# Shaping an antibody against Rpo5

The target is Rpo5, a DNA-directed RNA polymerase subunit from *Pyrobaculum aerophilum*: MSRISLGVKEVTVIPREEAKELLKRMKLRPWQLPWIRASDPLAQKAGAKPGDVLKIVRESPTAGEAVVYRLVVPG

The starting design is an antibody Fv: VH: QVQLVESGGGVVQPGRSLRLSCAASGFTFDNYDMHWVRQAPGKGLEWVAVIFDLLPKQYYTDSVKGRFTISRDNSKNTLYLQMNTLRAEDTAVYYCARELRKKLKIYYYILDVWGKGTTVTVSS VL: DIQMTQSPSSLSASVGDRVTITCRASQSIGSYLNWYQQKPGKAPKLLIYAASRLESGVPSRFSGSGSGTDFTLTISSLQPEDFATYYCQQDRDYLLTFGGGTKVEIK

Predicted complex (target, then binder):
Amino acid sequence: MSRISLGVKEVTVIPREEAKELLKRMKLRPWQLPWIRASDPLAQKAGAKPGDVLKIVRESPTAGEAVVYRLVVPG
Amino acid sequence: QVQLVESGGGVVQPGRSLRLSCAASGFTFDNYDMHWVRQAPGKGLEWVAVIFDLLPKQYYTDSVKGRFTISRDNSKNTLYLQMNTLRAEDTAVYYCARELRKKLKIYYYILDVWGKGTTVTVSS
Amino acid sequence: DIQMTQSPSSLSASVGDRVTITCRASQSIGSYLNWYQQKPGKAPKLLIYAASRLESGVPSRFSGSGSGTDFTLTISSLQPEDFATYYCQQDRDYLLTFGGGTKVEIK
Repeated sequence: MSRISLGVKEVTVIPREEAKELLKRMKLRPWQLPWIRASDPLAQKAGAKPGDVLKIVRESPTAGEAVVYRLVVPG
Repeated sequence: QVQLVESGGGVVQPGRSLRLSCAASGFTFDNYDMHWVRQAPGKGLEWVAVIFDLLPKQYYTDSVKGRFTISRDNSKNTLYLQMNTLRAEDTAVYYCARELRKKLKIYYYILDVWGKGTTVTVSS
Repeated sequence: DIQMTQSPSSLSASVGDRVTITCRASQSIGSYLNWYQQKPGKAPKLLIYAASRLESGVPSRFSGSGSGTDFTLTISSLQPEDFATYYCQQDRDYLLTFGGGTKVEIK
């Protein structure tokens, strides 16, 4: 199993201020983000801990890049 | 200046309750995960609990689970520790601490600001 | 839980000595290891984070090394103001744990 999935260009923890701006723009509470476990290889590669928001940038045939955000949870 | 000030310590009998407060100033309290850390007389540091900005659940060291509750009031810039069913082994100086994220290649997490501590003594 | 074992529990040394303190984790923690200094009656103060990075304002005589399970704090030339207790702390997990501490006494 790859440590970073094929098609993933970048995985990073985003700064807390950036995460809050994102959630405000999306009109979401933090726990309404899709989750990722701290044990997931992507979360581990980024050094993410529970309470972080992880930014995942993937290649996209239609948009060039697709960005998804996930809340890091225990497990 | 960034500052944390604990209060609410005292001398109580076993089985009683106390509520500790930690007043924060000089920073945007809402943006930080916060911890309680205690130190028994003549002993080392022991982590007690964490409350997160972005997660809705709090976590505790095993010895205090079910007895202690960490909470925060962001409108008052205040962190709390409700300590119920106190035992002699809970006797300690209690510190509140702010977690700061340090970025190198990835993020590392430190307790960068500590309060002066408040003393809790549980004795019969 | 990740347990941190620190040694020695205490030591005595002279000004100018090289002092070495070790910390062992019960499982691999990568470089997620911090060192704190605590003087009597005071709150702890961060010295080193990420196993080896000096915090701003910390004298260069302090250094940290190690990764995985075994870590070392070194004071290259002990000064009178270094009389204190030193703690390692892992931040690999959100359930933080500290070592038992090393008290450094200056003769």

The site includes a helix bearing Arg16 and Lys20, a loop running through Gly47, Lys49 and Pro50, and nonpolar surface at Val13, Leu71 and Pro74. Antibody residues carry H: or L: for the heavy or light chain, target residues have no prefix, and numbering runs sequentially along each chain. All structures and binding effects here are computed predictions, not measurements.

## Around Pro50 and the neighboring lysine

How does L:Tyr94→Phe bind compared with the starting design? It is predicted to bind more tightly, and the change is kept. Both rings rest against Pro50 and Pro74, so the contacts don't explain the gain. This nonpolar spot may prefer a ring without a hydroxyl.

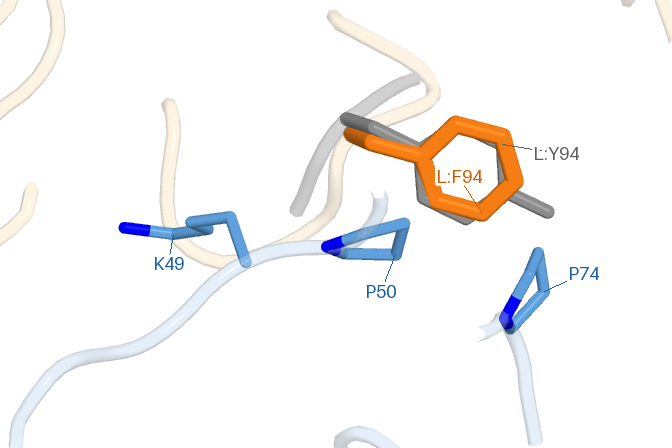
L:Tyr94→Phe beside Lys49, Pro50 and Pro74, with the old side chain gray, the new one orange and target residues blue. Throughout, dashed lines are the polar contacts of just the one model drawn; the description keeps to bonds found in a majority of the models.

True or false: L:Phe94→Pro binds less tightly than the best design so far? True, predicted binding is far weaker. Proline reaches Pro50 but not Pro74, and H:Asp53 loses its packing against Arg16 and Lys20. Spanning both target prolines seems to take a larger side chain.

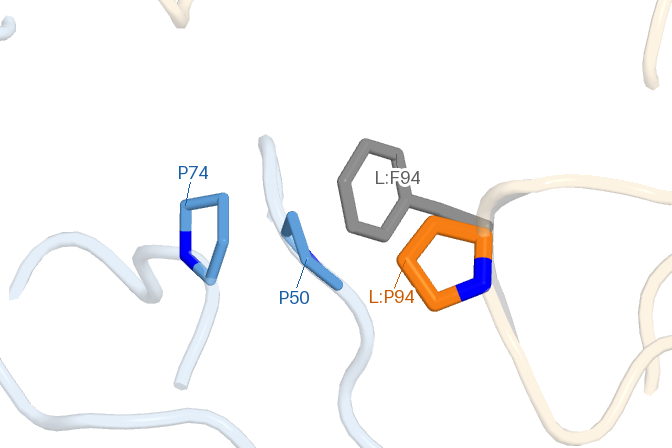
L:Phe94→Pro with Pro50 and Pro74.

Would one expect H:Leu55→Phe to bind less well? Yes, much weaker binding is expected. Leucine nestles against Pro50, Gly51 and Leu71, whereas phenylalanine lies against Val73 and Pro74, and H:Asp53 again loses its packing. The ring probably cannot fit where leucine sits.

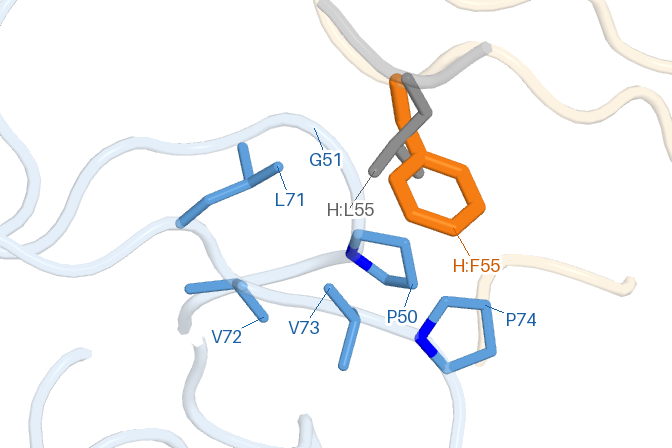
H:Leu55→Phe among Pro50, Gly51, Leu71, Val73 and Pro74.

What happens with H:Leu55→Ile/H:Pro56→Ala? Predicted binding falls sharply. The original pair covers the Leu71 patch and Trp31, but this candidate cannot be placed reliably on the target. Altered branching or lost proline rigidity could be responsible.

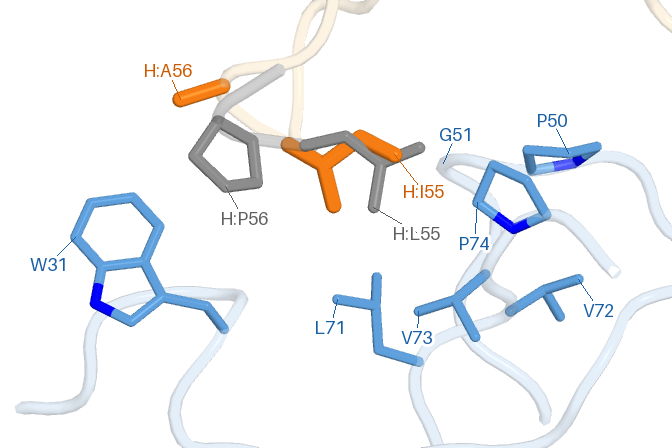
H:Leu55→Ile/H:Pro56→Ala with Trp31, Pro50, Gly51 and Leu71.

How does L:Asp91→Trp compare with the best design so far? Its modelled binding is far weaker. Aspartate makes a backbone hydrogen bond with Lys49, while tryptophan finds no lasting contact. The antibody shifts, and H:Asp53 loses its packing on the helix, suggesting that the bulk disturbs the wider fit.

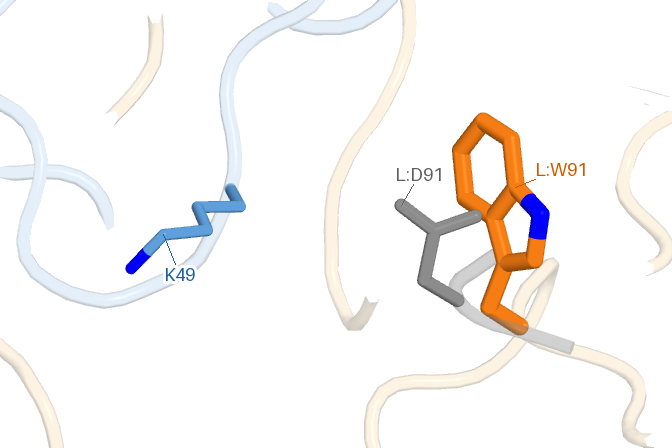
L:Asp91→Trp beside Lys49.

## The third heavy-chain loop and the surrounding charges

True or false: H:Leu104→Gly/H:Tyr107→Ala weakens binding? False, it is predicted to bind more tightly, and both changes carry forward. Alanine keeps tyrosine's contact with Val13, adds Gly47 and forms a backbone-to-backbone hydrogen bond with Ala46. Position H:104 has no steady contact before or after.

Nearby, H:Arg101 leaves the like-charged Arg16 and gives up a salt bridge with Asp52 to hydrogen-bond to Val13's backbone, while H:Glu99 gains a salt bridge with Lys49. Smaller residues may let the loop settle closer, though neither change can take the credit alone.

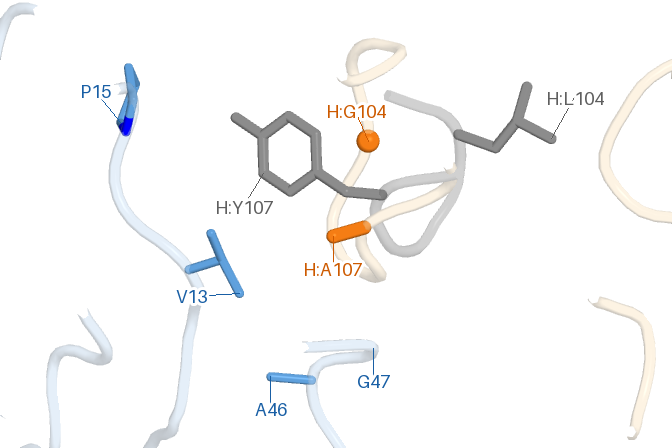
H:Leu104→Gly/H:Tyr107→Ala with Val13, Pro15, Ala46 and Gly47.

Should we anticipate weaker binding from H:Leu55→Val/H:Tyr109→Thr? Yes, the predicted loss is large. Valine retains only Leu71 of leucine's partners. Tyrosine lies against Lys49 and hydrogen-bonds to Asp52, whereas threonine merely grazes Lys49. Both replacements look too short.

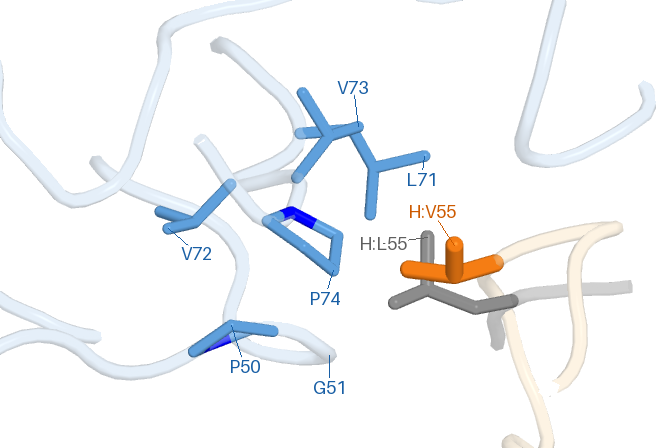
H:Leu55→Val with Pro50, Gly51 and Leu71.

What happens if we go with H:Asn31→Asp/L:Arg92→Lys? Computed binding is roughly unchanged, and neither change is kept. Asparagine touches Arg16 and hydrogen-bonds to Lys20. Aspartate forms a salt bridge with Lys20 but sits near Glu17, so attraction and repulsion may cancel. The new lysine only brushes Gln44, where arginine rested.

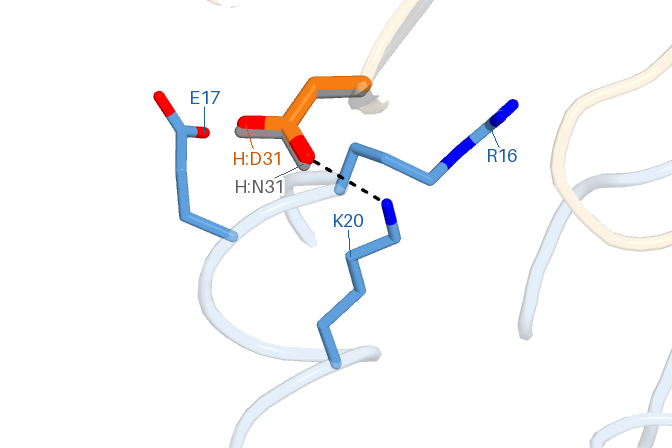
H:Asn31→Asp near Arg16, Glu17 and Lys20.

How does H:Tyr109→Glu/L:Asp91→Trp fare against the best design so far? It is predicted to bind far more weakly. Glutamate hardly reaches Lys49 and loses tyrosine's hydrogen bond to Asp52. Tryptophan skims Gly47, abandoning aspartate's contacts with Lys49, which by now include a salt bridge. An acid near that lysine is apparently not enough to compensate.

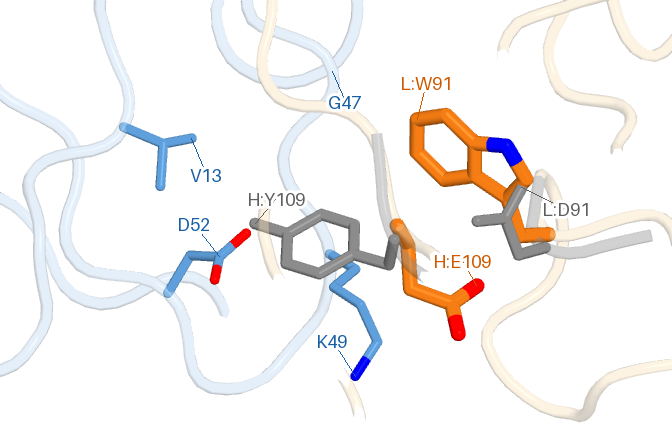
H:Tyr109→Glu/L:Asp91→Trp with Gly47, Lys49 and Asp52.

True or false: H:Leu100→Gly/L:Asp91→Glu binds less tightly? False, predicted binding improves, and this candidate becomes the best design so far. Neither new residue holds a steady target contact, so L:Asp91's grip on Lys49 is gone. Instead, H:Asp33 gains a salt bridge with Lys49 and H:Glu99 packs against it. H:Leu100 had no steady contact either, so the benefit is probably indirect, and it cannot be assigned to one change.

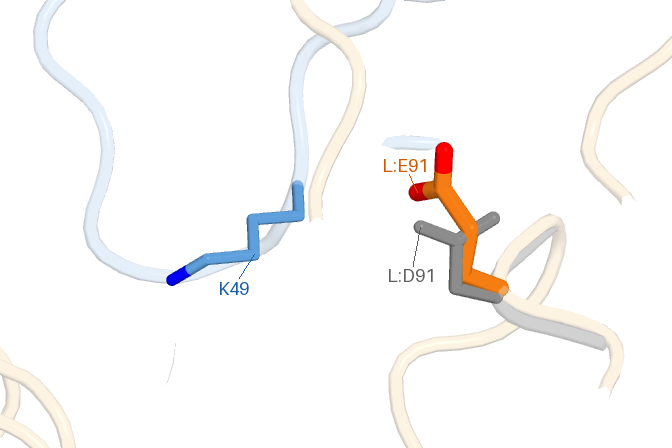
L:Asp91→Glu beside Lys49.

Would one expect H:Leu54→Trp/H:Arg101→Leu to bind less well? Yes, far weaker binding is expected. H:Leu54 normally sits against Arg16 and Pro30, and H:Arg101 bonds to Val13's backbone, which a leucine side chain cannot do. No dependable pose emerges, so the cause remains uncertain.

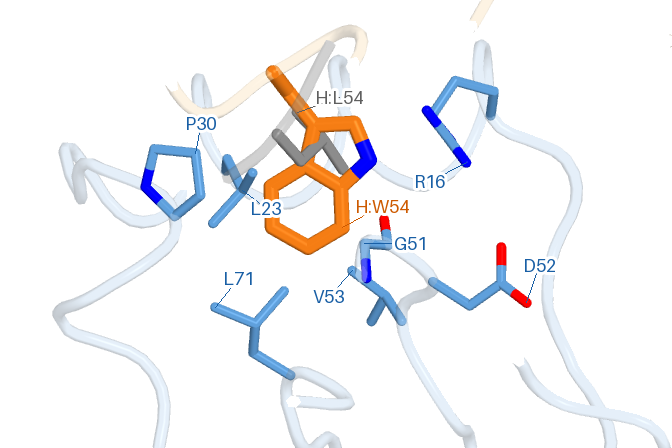
H:Leu54→Trp laid onto the earlier design's pose, near Arg16, Leu23 and Pro30.

What does H:Ala107→Val/L:Phe94→Val do to binding? It weakens greatly in the prediction. H:Val107 keeps Val13 but loses Gly47 and the backbone bond to Ala46, and H:Arg101 returns toward Arg16. L:Val94 loses Pro74 and scarcely meets Pro50. Valine may be too awkward for the first site and too small for the second.

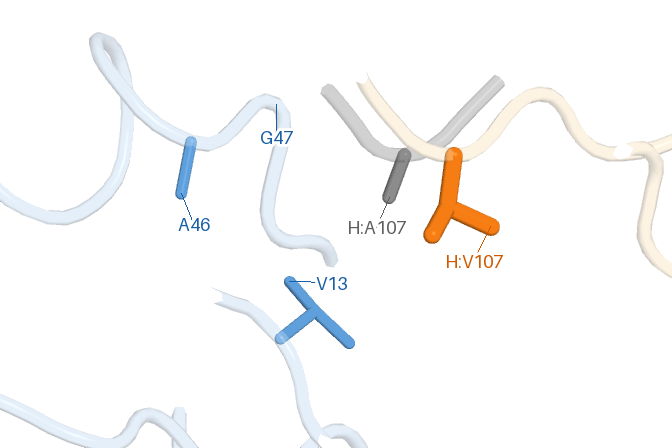
H:Ala107→Val with Val13, Ala46 and Gly47.

## The second heavy-chain loop and the Arg16 helix

How does H:Asp53→Pro bind compared with the best design so far? Far more weakly, the model predicts. Aspartate forms salt bridges with both Arg16 and Lys20, while uncharged proline makes only glancing contact with Arg16. Losing the charge pairing probably matters, and proline may also distort the loop.

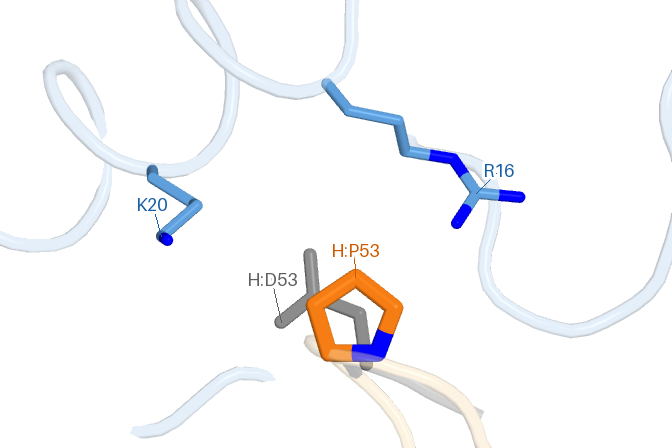
H:Asp53→Pro facing Arg16 and Lys20.

True or false: H:Asp53→Trp loosens binding? True, and the computed loss is large. Tryptophan lies along Arg16 and Lys20 and hydrogen-bonds to Gly51's backbone, but the salt bridges are gone, and L:Phe94 loses Pro74. Together with the proline result, this suggests that the position needs its negative charge.

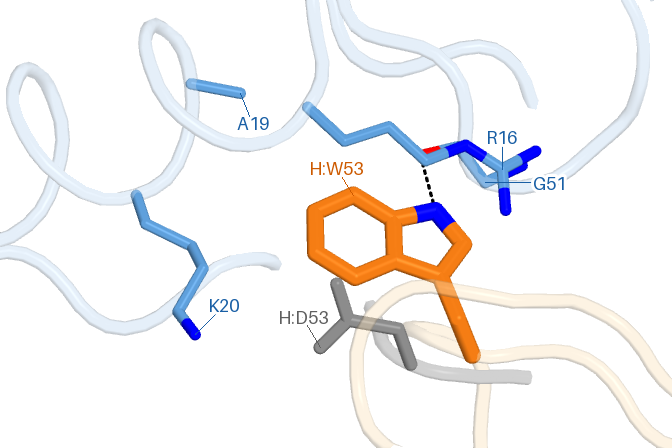
H:Asp53→Trp with Arg16, Ala19, Lys20 and Gly51.

Would one anticipate poorer binding from H:Leu54→Phe/H:Pro56→Leu? Yes, much poorer binding is predicted. Phenylalanine keeps Arg16 and Pro30 and adds Ala19, Lys20, Leu23, Gly51 and Val53. However, H:Leu56 loses proline's contact with Trp31, and H:Asp53 no longer packs against Arg16. The broader contact may come at the cost of loop shape, though either change could be at fault.

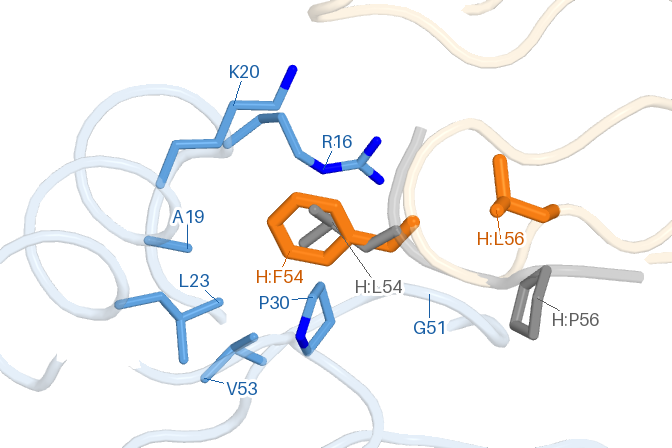
H:Leu54→Phe/H:Pro56→Leu with Arg16, Lys20, Leu23, Pro30 and Val53.

What happens with H:Leu54→Trp/H:Ala107→Tyr? Predicted binding drops steeply. The changes replace the leucine against Arg16 and Pro30 and the alanine bonded to Ala46, and the resulting pose is too uncertain to read. Both candidates carrying H:Trp54 lack a reliable pose, which hints at crowding, but that change is never tested alone.

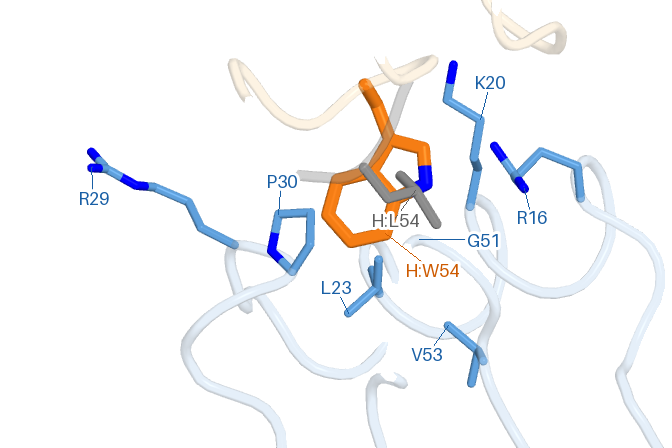
H:Leu54→Trp laid onto the earlier design's pose, near Arg16, Lys20, Arg29 and Pro30.

## The whole interface

The best design overall carries H:Leu100→Gly/H:Leu104→Gly/H:Tyr107→Ala/L:Asp91→Glu/L:Tyr94→Phe and is predicted to bind far more tightly than the starting design.

Its sequence is: VH: QVQLVESGGGVVQPGRSLRLSCAASGFTFDNYDMHWVRQAPGKGLEWVAVIFDLLPKQYYTDSVKGRFTISRDNSKNTLYLQMNTLRAEDTAVYYCAREGRKKGKIAYYILDVWGKGTTVTVSS VL: DIQMTQSPSSLSASVGDRVTITCRASQSIGSYLNWYQQKPGKAPKLLIYAASRLESGVPSRFSGSGSGTDFTLTISSLQPEDFATYYCQQERDFLLTFGGGTKVEIK

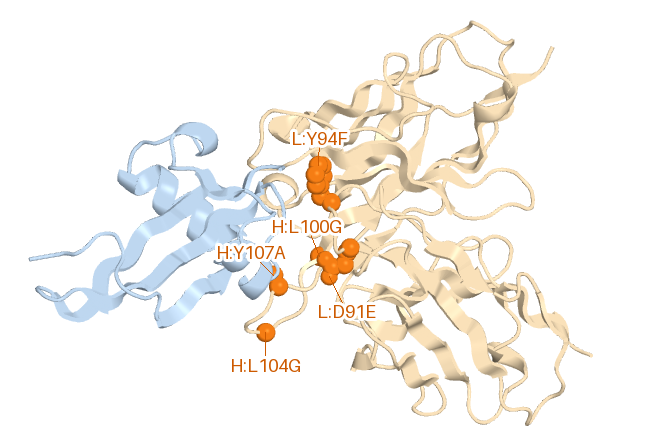
The final complex, with the target pale blue, the binder pale orange and side chains that differ from the start as orange spheres.

The predictions favor acidic side chains facing Rpo5's positive charges: H:Asp53 at Arg16 and Lys20, H:Asp33 at Arg16 and Lys49, and H:Glu99 at Lys49. On the nonpolar surface they favor closely matched shapes, with L:Phe94 spanning Pro50 and Pro74, and H:Leu55 against Pro50, Gly51 and Leu71.

On the less direct evidence of paired changes, they also favor keeping H:Leu54 at Pro30, H:Pro56 at Trp31, H:Arg101 at Val13, and H:Tyr109 at Lys49 and Asp52. Small residues appear to suit parts of the third heavy-chain loop, with glycines at H:100 and H:104 and an alanine at H:107 whose backbone meets Ala46.

The predictions argue against removing the charge at H:53, shrinking L:94 or H:109, or putting large aromatic rings at H:54, H:55 or L:91, even when a ring touches more of the target.